# Side-chain changes in a minibinder against a Streptomyces DUF7848 protein

The target was a DUF7848 domain-containing protein from Streptomyces.

Target sequence: MRSTYRFTEWTLSAVPGAEIRYYGKCLECFAQSTDTEVPDEAQLWCLKHAGLSRCTRYEVHAFQHFDARPTDSPAAVRPN

Starting binder sequence: MKRVELHQVPFERDGKKSLRMTAYLRDENGEEIAEVTKYVENVKSYKEFPFNKEAKIEILREILKILEQ

Computed backbone of the complex, before any changes:
């Protein structure tokens, strides 16, 4: 028996040209880096900030955007 | 069109590495319709980029279920 995954009435697609992006966040002073496509740059920001500020707690966030649209509507006129 | 914004944040508790993944469903005006959060415990490394694959599939499926309601 072969499993078939069917799309529902909705499809999620990564936004064209949108890459996964990253940013650093200081958990002590709440400063944040600009976002970047290069995860090592976000991590470097955290290290650089730690050296300058002496803050010691950081997060590196990753995020990505998807478009959600009705399945099988390539020429659909948008309602409203 | 509606948009989904997927976030992943590593965190550490009791010396164990974990991930928190959140998906935000937003309407065409940018207003939040729904939010789903999943936790992944006991990951090997925070440097496994991009997103945890299994958690991403699960959370995006939950978003699709919400859209179909």
């Amino acid at each position: 028996m072969r499993s078939t995954y069917r799309f529902t009435e909705w499809t999620l697609s990564a936004v064209p040209g949108a890459e996964i992006r990253y940013y650093g966040k200081c958990l002590e002073c709440f400063a944040q880096s600009t976002d970047t496509e290069v995860p090592d740059e976000a991590q470097l920001w955290c290290l650089k900030h730690a050296g300058l500020s002496r803050c010691t707690r950081y997060e590196v966030h990753a995020f990505q955007h998807f478009d959600a649209r009705p399945t099988d509507s390539p020429a659909a006129v948008r309602p409203n | 069109m509606k948009r989904v914004e997927l976030h992943q944040v590593p965190f550490e508790r009791d010396g164990k590495k974990s991930l928190r993944m959140t998906a935000y469903l937003r309407d065409e005006n940018g207003e939040e319709i729904a939010e789903v959060t999943k936790y992944v415990e006991n990951v090997k490394s925070y440097k496994e980029f991009p997103f945890n694959k299994e958690a991403k599939i699960e959370i995006l499926r939950e978003i699709l279920k919400i859209l179909e309601q």

All structures and outcomes were computed rather than measured, with shifts in binding inferred from how a structure predictor scored each variant's interface.

## 1. Q8S + K38I + P50I

Binder Q8, in the first strand, made a backbone hydrogen bond with target A62, and loop residue P50 rested on target I20. K38, in the third strand, had no lasting target contact. The variant came out behind in the prediction, leaving the starting design as the current lead. S8 kept the backbone bond and I50 added contact with target A62, but binder F51 lost target A62 and F63. The loop may have been rearranged unfavorably, although no change was isolated.

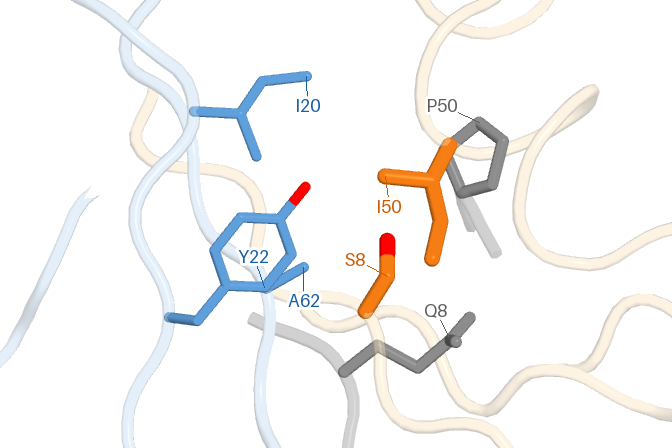
Q8S and P50I beside target I20, Y22 and A62, with old side chains in gray, new ones in orange and target residues in blue. The close-ups each come from a single predicted structure, whose polar contacts are dashed; the text goes by what most predictions agree on, which may be fewer bonds.

## 2. F49L

The ring of binder loop residue F49 lay against target Y22 and A62. Leucine gave a predicted gain, and this variant became the current lead. L49 had no persistent target contact, while binder H7 acquired a hydrogen bond to target H61. The smaller side chain perhaps let the first strand settle more favorably.

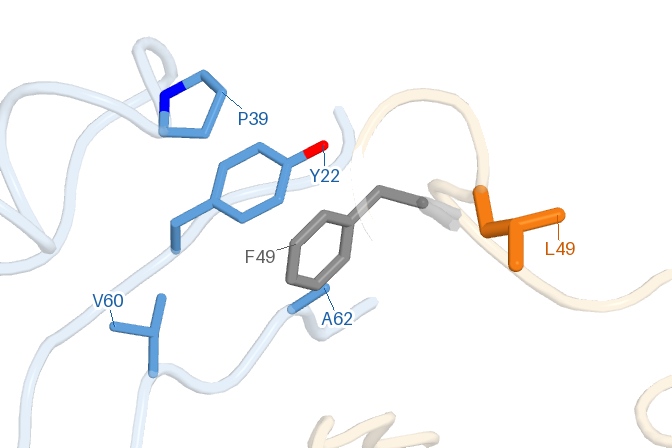
F49L near target Y22, P39, V60 and A62.

## 3. V4A

Binder V4, in the first strand, paired through its backbone with target F66. The alanine variant was inferior by the score. The pairing survived, but binder H7 lost its contact with target Y23 and its hydrogen bond to H61. Alanine favors strands less than valine does, which may have loosened this segment.

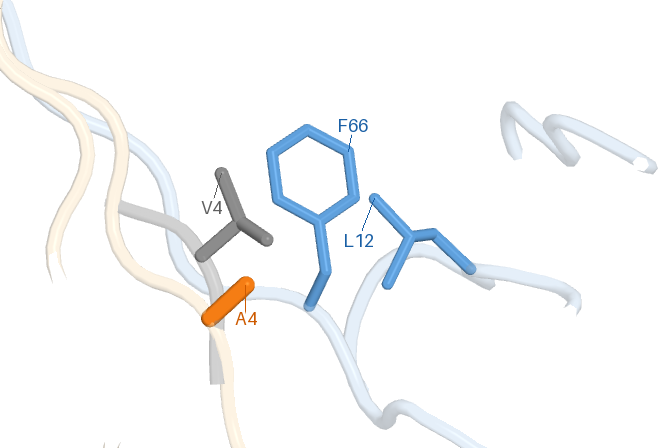
V4A beside target L12 and F66.

## 4. M1Y + K2Q + R20H

At the binder's N-terminus, M1 touched target D67 and R69, while K2 lay against target W10 and bonded to the backbone of A68. Binder R20, in the second strand, formed a salt bridge with target E59. Together the changes caused a large predicted loss. Y1 only grazed the target, Q2 kept just the backbone bond, and H20 made no steady contact. Histidine is shorter than arginine and mostly neutral, so the broken salt bridge was a plausible cause, though inseparable from the reduced terminal packing.

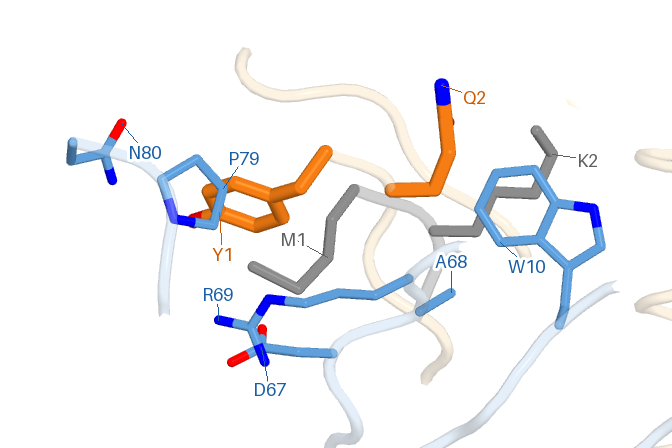
M1Y and K2Q near target W10, D67, A68 and R69.

## 5. P10Y

Binder P10, in the first strand, only brushed target V60. Tyrosine left the prediction essentially level, and the current lead was retained. Y10 formed a backbone hydrogen bond with V60, probably because it has the amide hydrogen that proline lacks. Binder Y46 also reached target Q43 and V60, whereas binder K56 left target F66. The added contacts brought no evident net benefit.

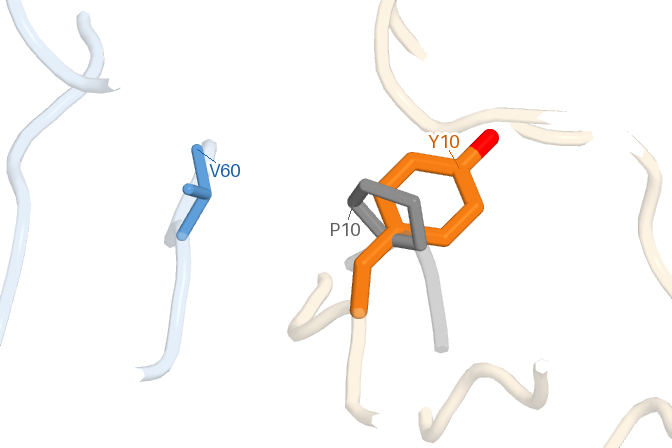
P10Y next to target V60.

## 6. V4I + L6M + V9L

Along the binder's first strand, V4 and L6 paired with the backbones of target F66 and Q64, respectively. L6 also leaned on F66, and V9 on target E59 and H61. This variant was a far poorer predicted binder. It could not be placed reliably on the target, so no new contacts could be assigned. The longer side chains may collectively have fitted the strand poorly.

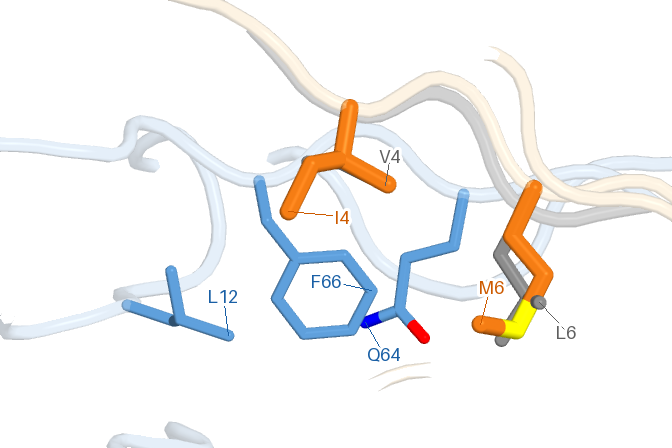
V4I and L6M with target L12, Q64 and F66.

## 7. L67Y

Near the end of the binder helix, L67 sat against target W10 and hydrogen-bonded to it through the backbone. Tyrosine produced a predicted loss. Y67 still touched W10 but lacked the hydrogen bond, and binder L6 and H7 also lost contacts. Although other helix residues gained some, the bulkier ring may have shifted the helix at the strand's expense.

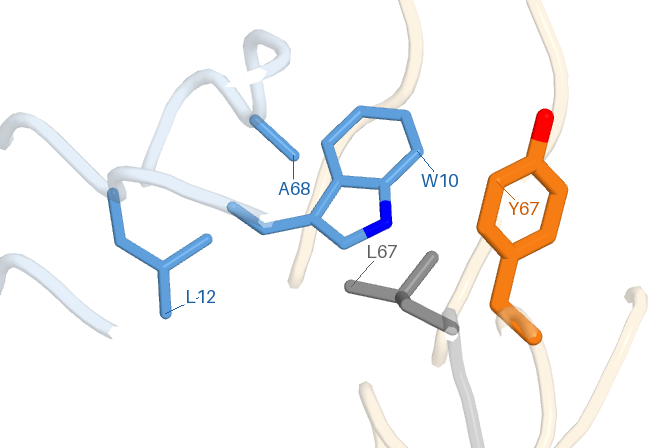
L67Y beside target W10, L12 and A68.

## 8. Q8A + V9T + I59L

In the binder's first strand, Q8 paired with target A62 and V9 lay across target E59 and H61. Helix residue I59 had no regular target partner. The combination came out far behind in the prediction. A8 preserved the pairing and L59 stayed off the target, but T9 touched only E59, and binder H7 lost its bond to H61. A polar hydroxyl at position 9 may have disturbed packing around H61, though the other changes could have contributed.

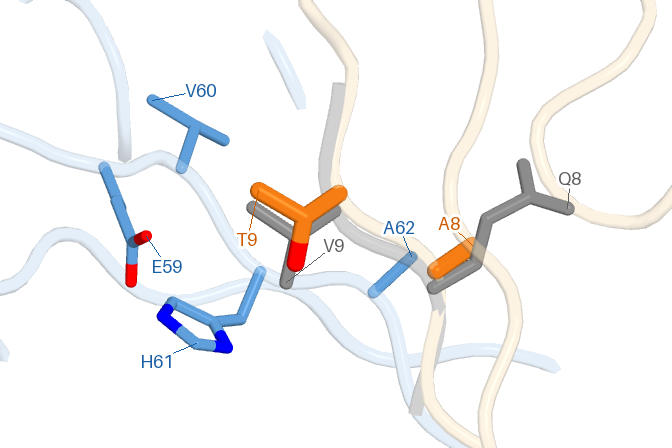
Q8A and V9T opposite target E59, V60, H61 and A62.

## 9. L6T

Binder L6 combined a backbone bond to target Q64 with packing against target F66. With threonine at this strand position, the design was a poorer predicted binder. Both interactions persisted, while binder K56 traded contact with F66 for a hydrogen bond to Q64. The contacts explained little, but a smaller, more polar side chain probably covered the aromatic surface less well.

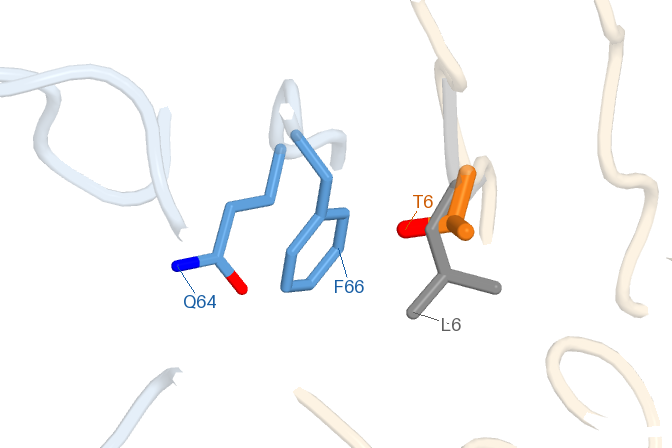
L6T beside target Q64 and F66.

## 10. Q8E + V9L + L67F

Binder strand residue Q8 was paired with target A62, V9 touched target E59 and H61, and helix residue L67 engaged target W10. A large predicted loss followed. E8 and L9 kept their partners, but F67 lost the hydrogen bond to W10. The bond from binder H7 to target H61 disappeared, as did the salt bridge from binder R20 to target E59. Extra bulk or negative charge on the strand might have displaced these polar pairs.

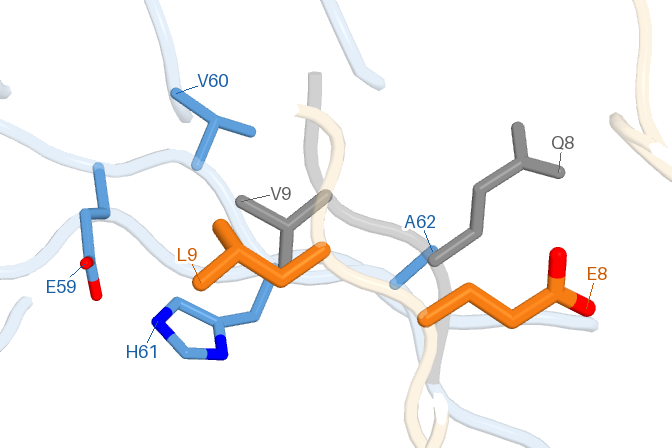
Q8E and V9L opposite target E59, V60, H61 and A62.

## 11. R3Y

Early in the binder's first strand, R3 touched target V15 and formed a salt bridge with target D67. The tyrosine variant was about equal by the score and was not carried forward. Y3 lay against target H65 instead. Either the salt bridge contributed little or the aromatic contact compensated for it.

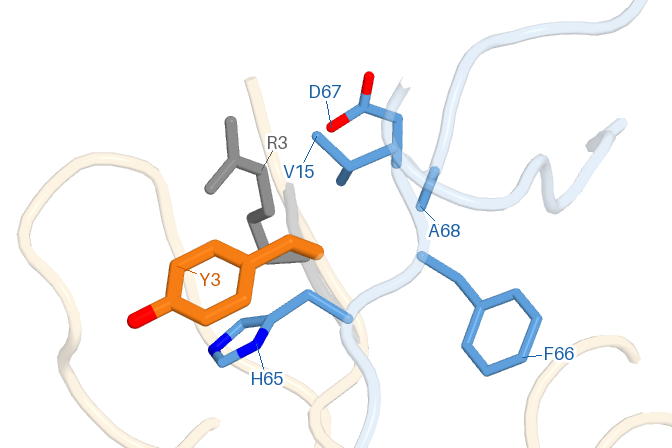
R3Y among target V15, H65 and D67.

## 12. H7F

Binder strand residue H7 contacted target Y23 and F63 and hydrogen-bonded to target H61. Phenylalanine proved inferior by the score. The new ring kept only F63, and the salt bridge between binder R20 and target E59 also vanished. This site appeared to favor a ring with polar nitrogens, since a phenyl group cannot make the same hydrogen bond.

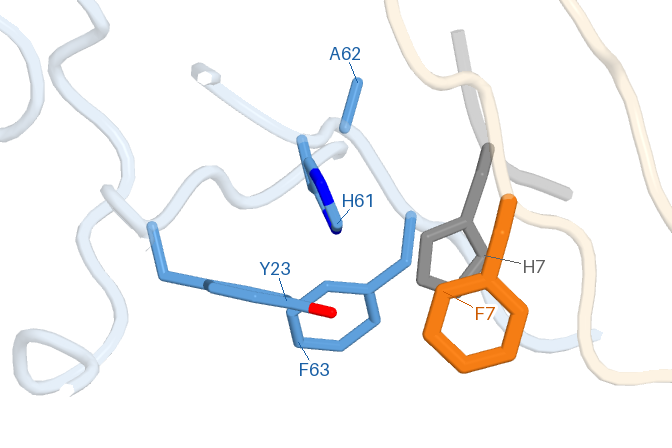
H7F near target Y23, H61 and F63.

## 13. L64W

From the binder helix, L64 nestled against target W10 and L12. Tryptophan came out behind in the prediction. W64 gave up both partners and touched target F7 instead, suggesting that the indole was too large for the space leucine had occupied.

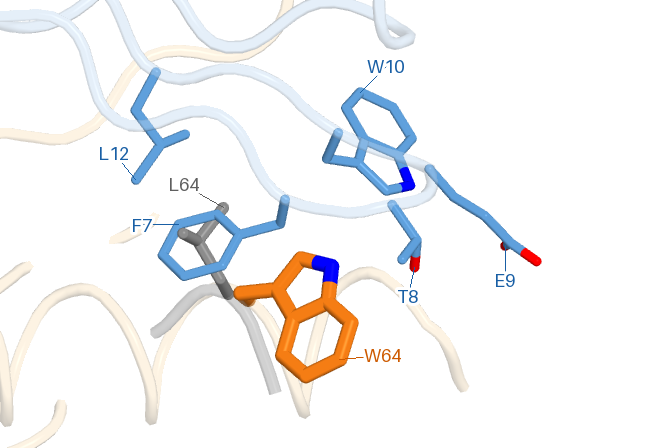
L64W with target F7, W10 and L12.

## 14. L6R + F51L + L67M

Binder strand residue L6 engaged target Q64 and F66, loop residue F51 spanned target I20, A62, F63 and Q64, and helix residue L67 met target W10. The result was a predicted loss. R6 retained only its backbone bond, L51 had no sustained target contact, and M67 touched W10 without the hydrogen bond. Reduced hydrophobic packing at positions 6 and 51 may have outweighed contacts gained elsewhere, but the individual effects were unresolved.

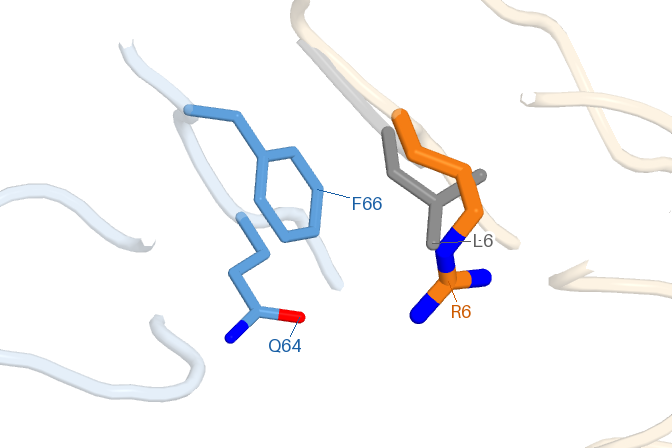
L6R beside target Q64 and F66.

## 15. L6G

This change removed the binder L6 side chain, which had rested on target F66. The variant was a poorer predicted binder than the current lead, still the F49L design. G6 maintained the backbone bond with target Q64 but no longer touched F66. Lost hydrophobic surface would fit the threonine result too, and glycine may also have made the strand more flexible.

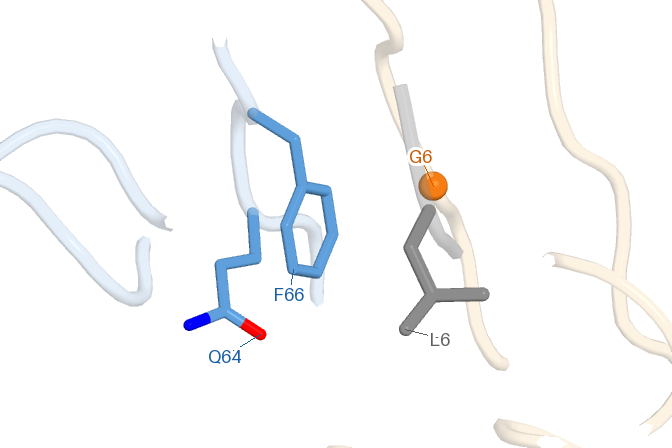
L6G beside target Q64 and F66.

## 16. L60F

In the binder helix, L60 faced target L12 and F66. Phenylalanine was superior by the score and joined F49L in the current lead. F60 had the same partners, so the contacts alone did not explain the difference. Its broader ring probably filled this hydrophobic site more fully.

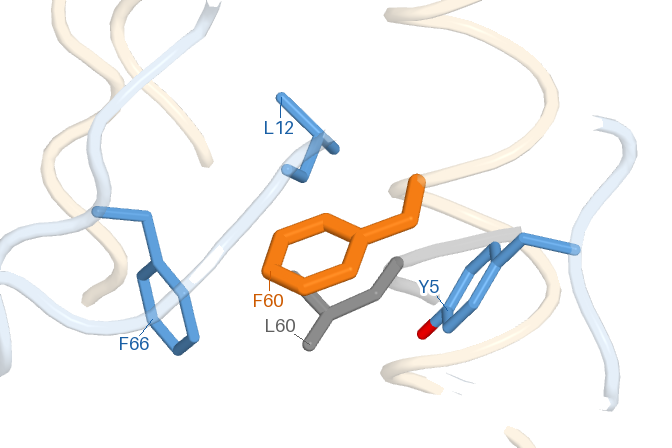
L60F among target Y5, L12 and F66.

## 17. V4A + E5L + P10Y

In the binder's first strand, V4 paired with target F66, E5 touched target H65, and P10 scarcely reached target V60. The combination gave a large predicted gain, and all three changes were kept. A4 preserved the pairing, L5 covered target F63 and H65, and Y10 both bonded to the backbone of V60 and lay against it. Binder Y46 gained contact with target P39 and a hydrogen bond to D40, although binder L6 lost target F66.

In the earlier background, V4A alone had been unfavorable and P10Y neutral. Hydrophobic packing by L5 was therefore an attractive explanation, but E5L was never tested alone, and cooperation among these changes or with F60 remained possible.

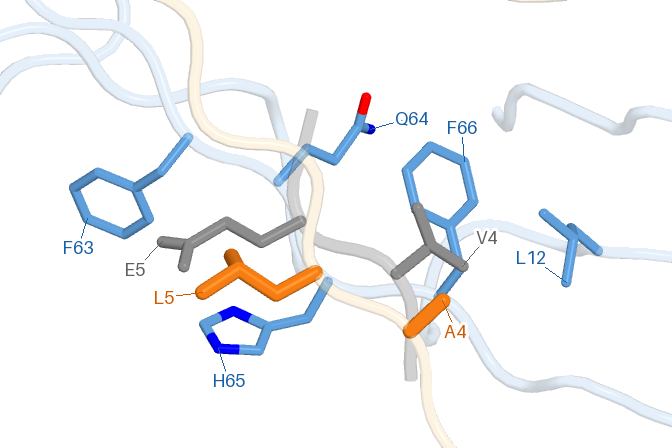
V4A and E5L near target L12, F63, H65 and F66.

## The resulting design and the target's preferences

The best design carried V4A + E5L + P10Y + F49L + L60F. It was a far better predicted binder than the starting design, with a confidently modelled interface.

Final binder sequence: MKRALLHQVYFERDGKKSLRMTAYLRDENGEEIAEVTKYVENVKSYKELPFNKEAKIEIFREILKILEQ

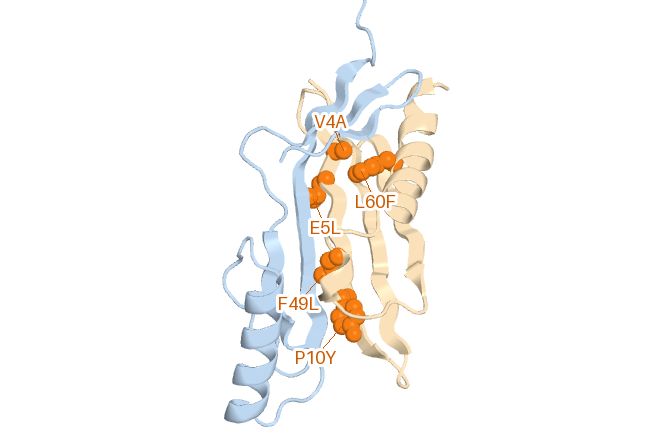
The final complex, with the target in pale blue, the binder in pale orange and side chains that differ from the start as orange spheres.

The predictions favored a binder whose residues 2, 4, 6, 8 and 10 paired through the backbone with target A68, F66, Q64, A62 and V60. Between these, the best design placed a hydrophobic leucine at 5 over target F63 and H65, a hydrogen-bonding histidine at 7 against H61, and a compact valine at 9 against E59 and H61. Binder R20 supplied a positive charge for target E59. Leucine was preferred to threonine or glycine at 6, whereas position 3 accepted arginine or tyrosine.

On the helix, the predictions favored hydrophobic side chains matched in size to the patch formed by target Y5, F7, W10, L12 and F66: phenylalanine at 60, but leucine at 64 and 67. In the binder loop, leucine was preferred to phenylalanine at 49 and ultimately touched target Y22, V60 and A62, while Y46 reached the target helix at P39, D40 and Q43.

The predictions argued against tryptophan at 64, tyrosine at 67, a nonpolar ring at 7 and alanine at 4 on its own. Every variant that altered binder V9 or R20 showed a large predicted loss, so both seemed worth preserving, although neither was changed in isolation.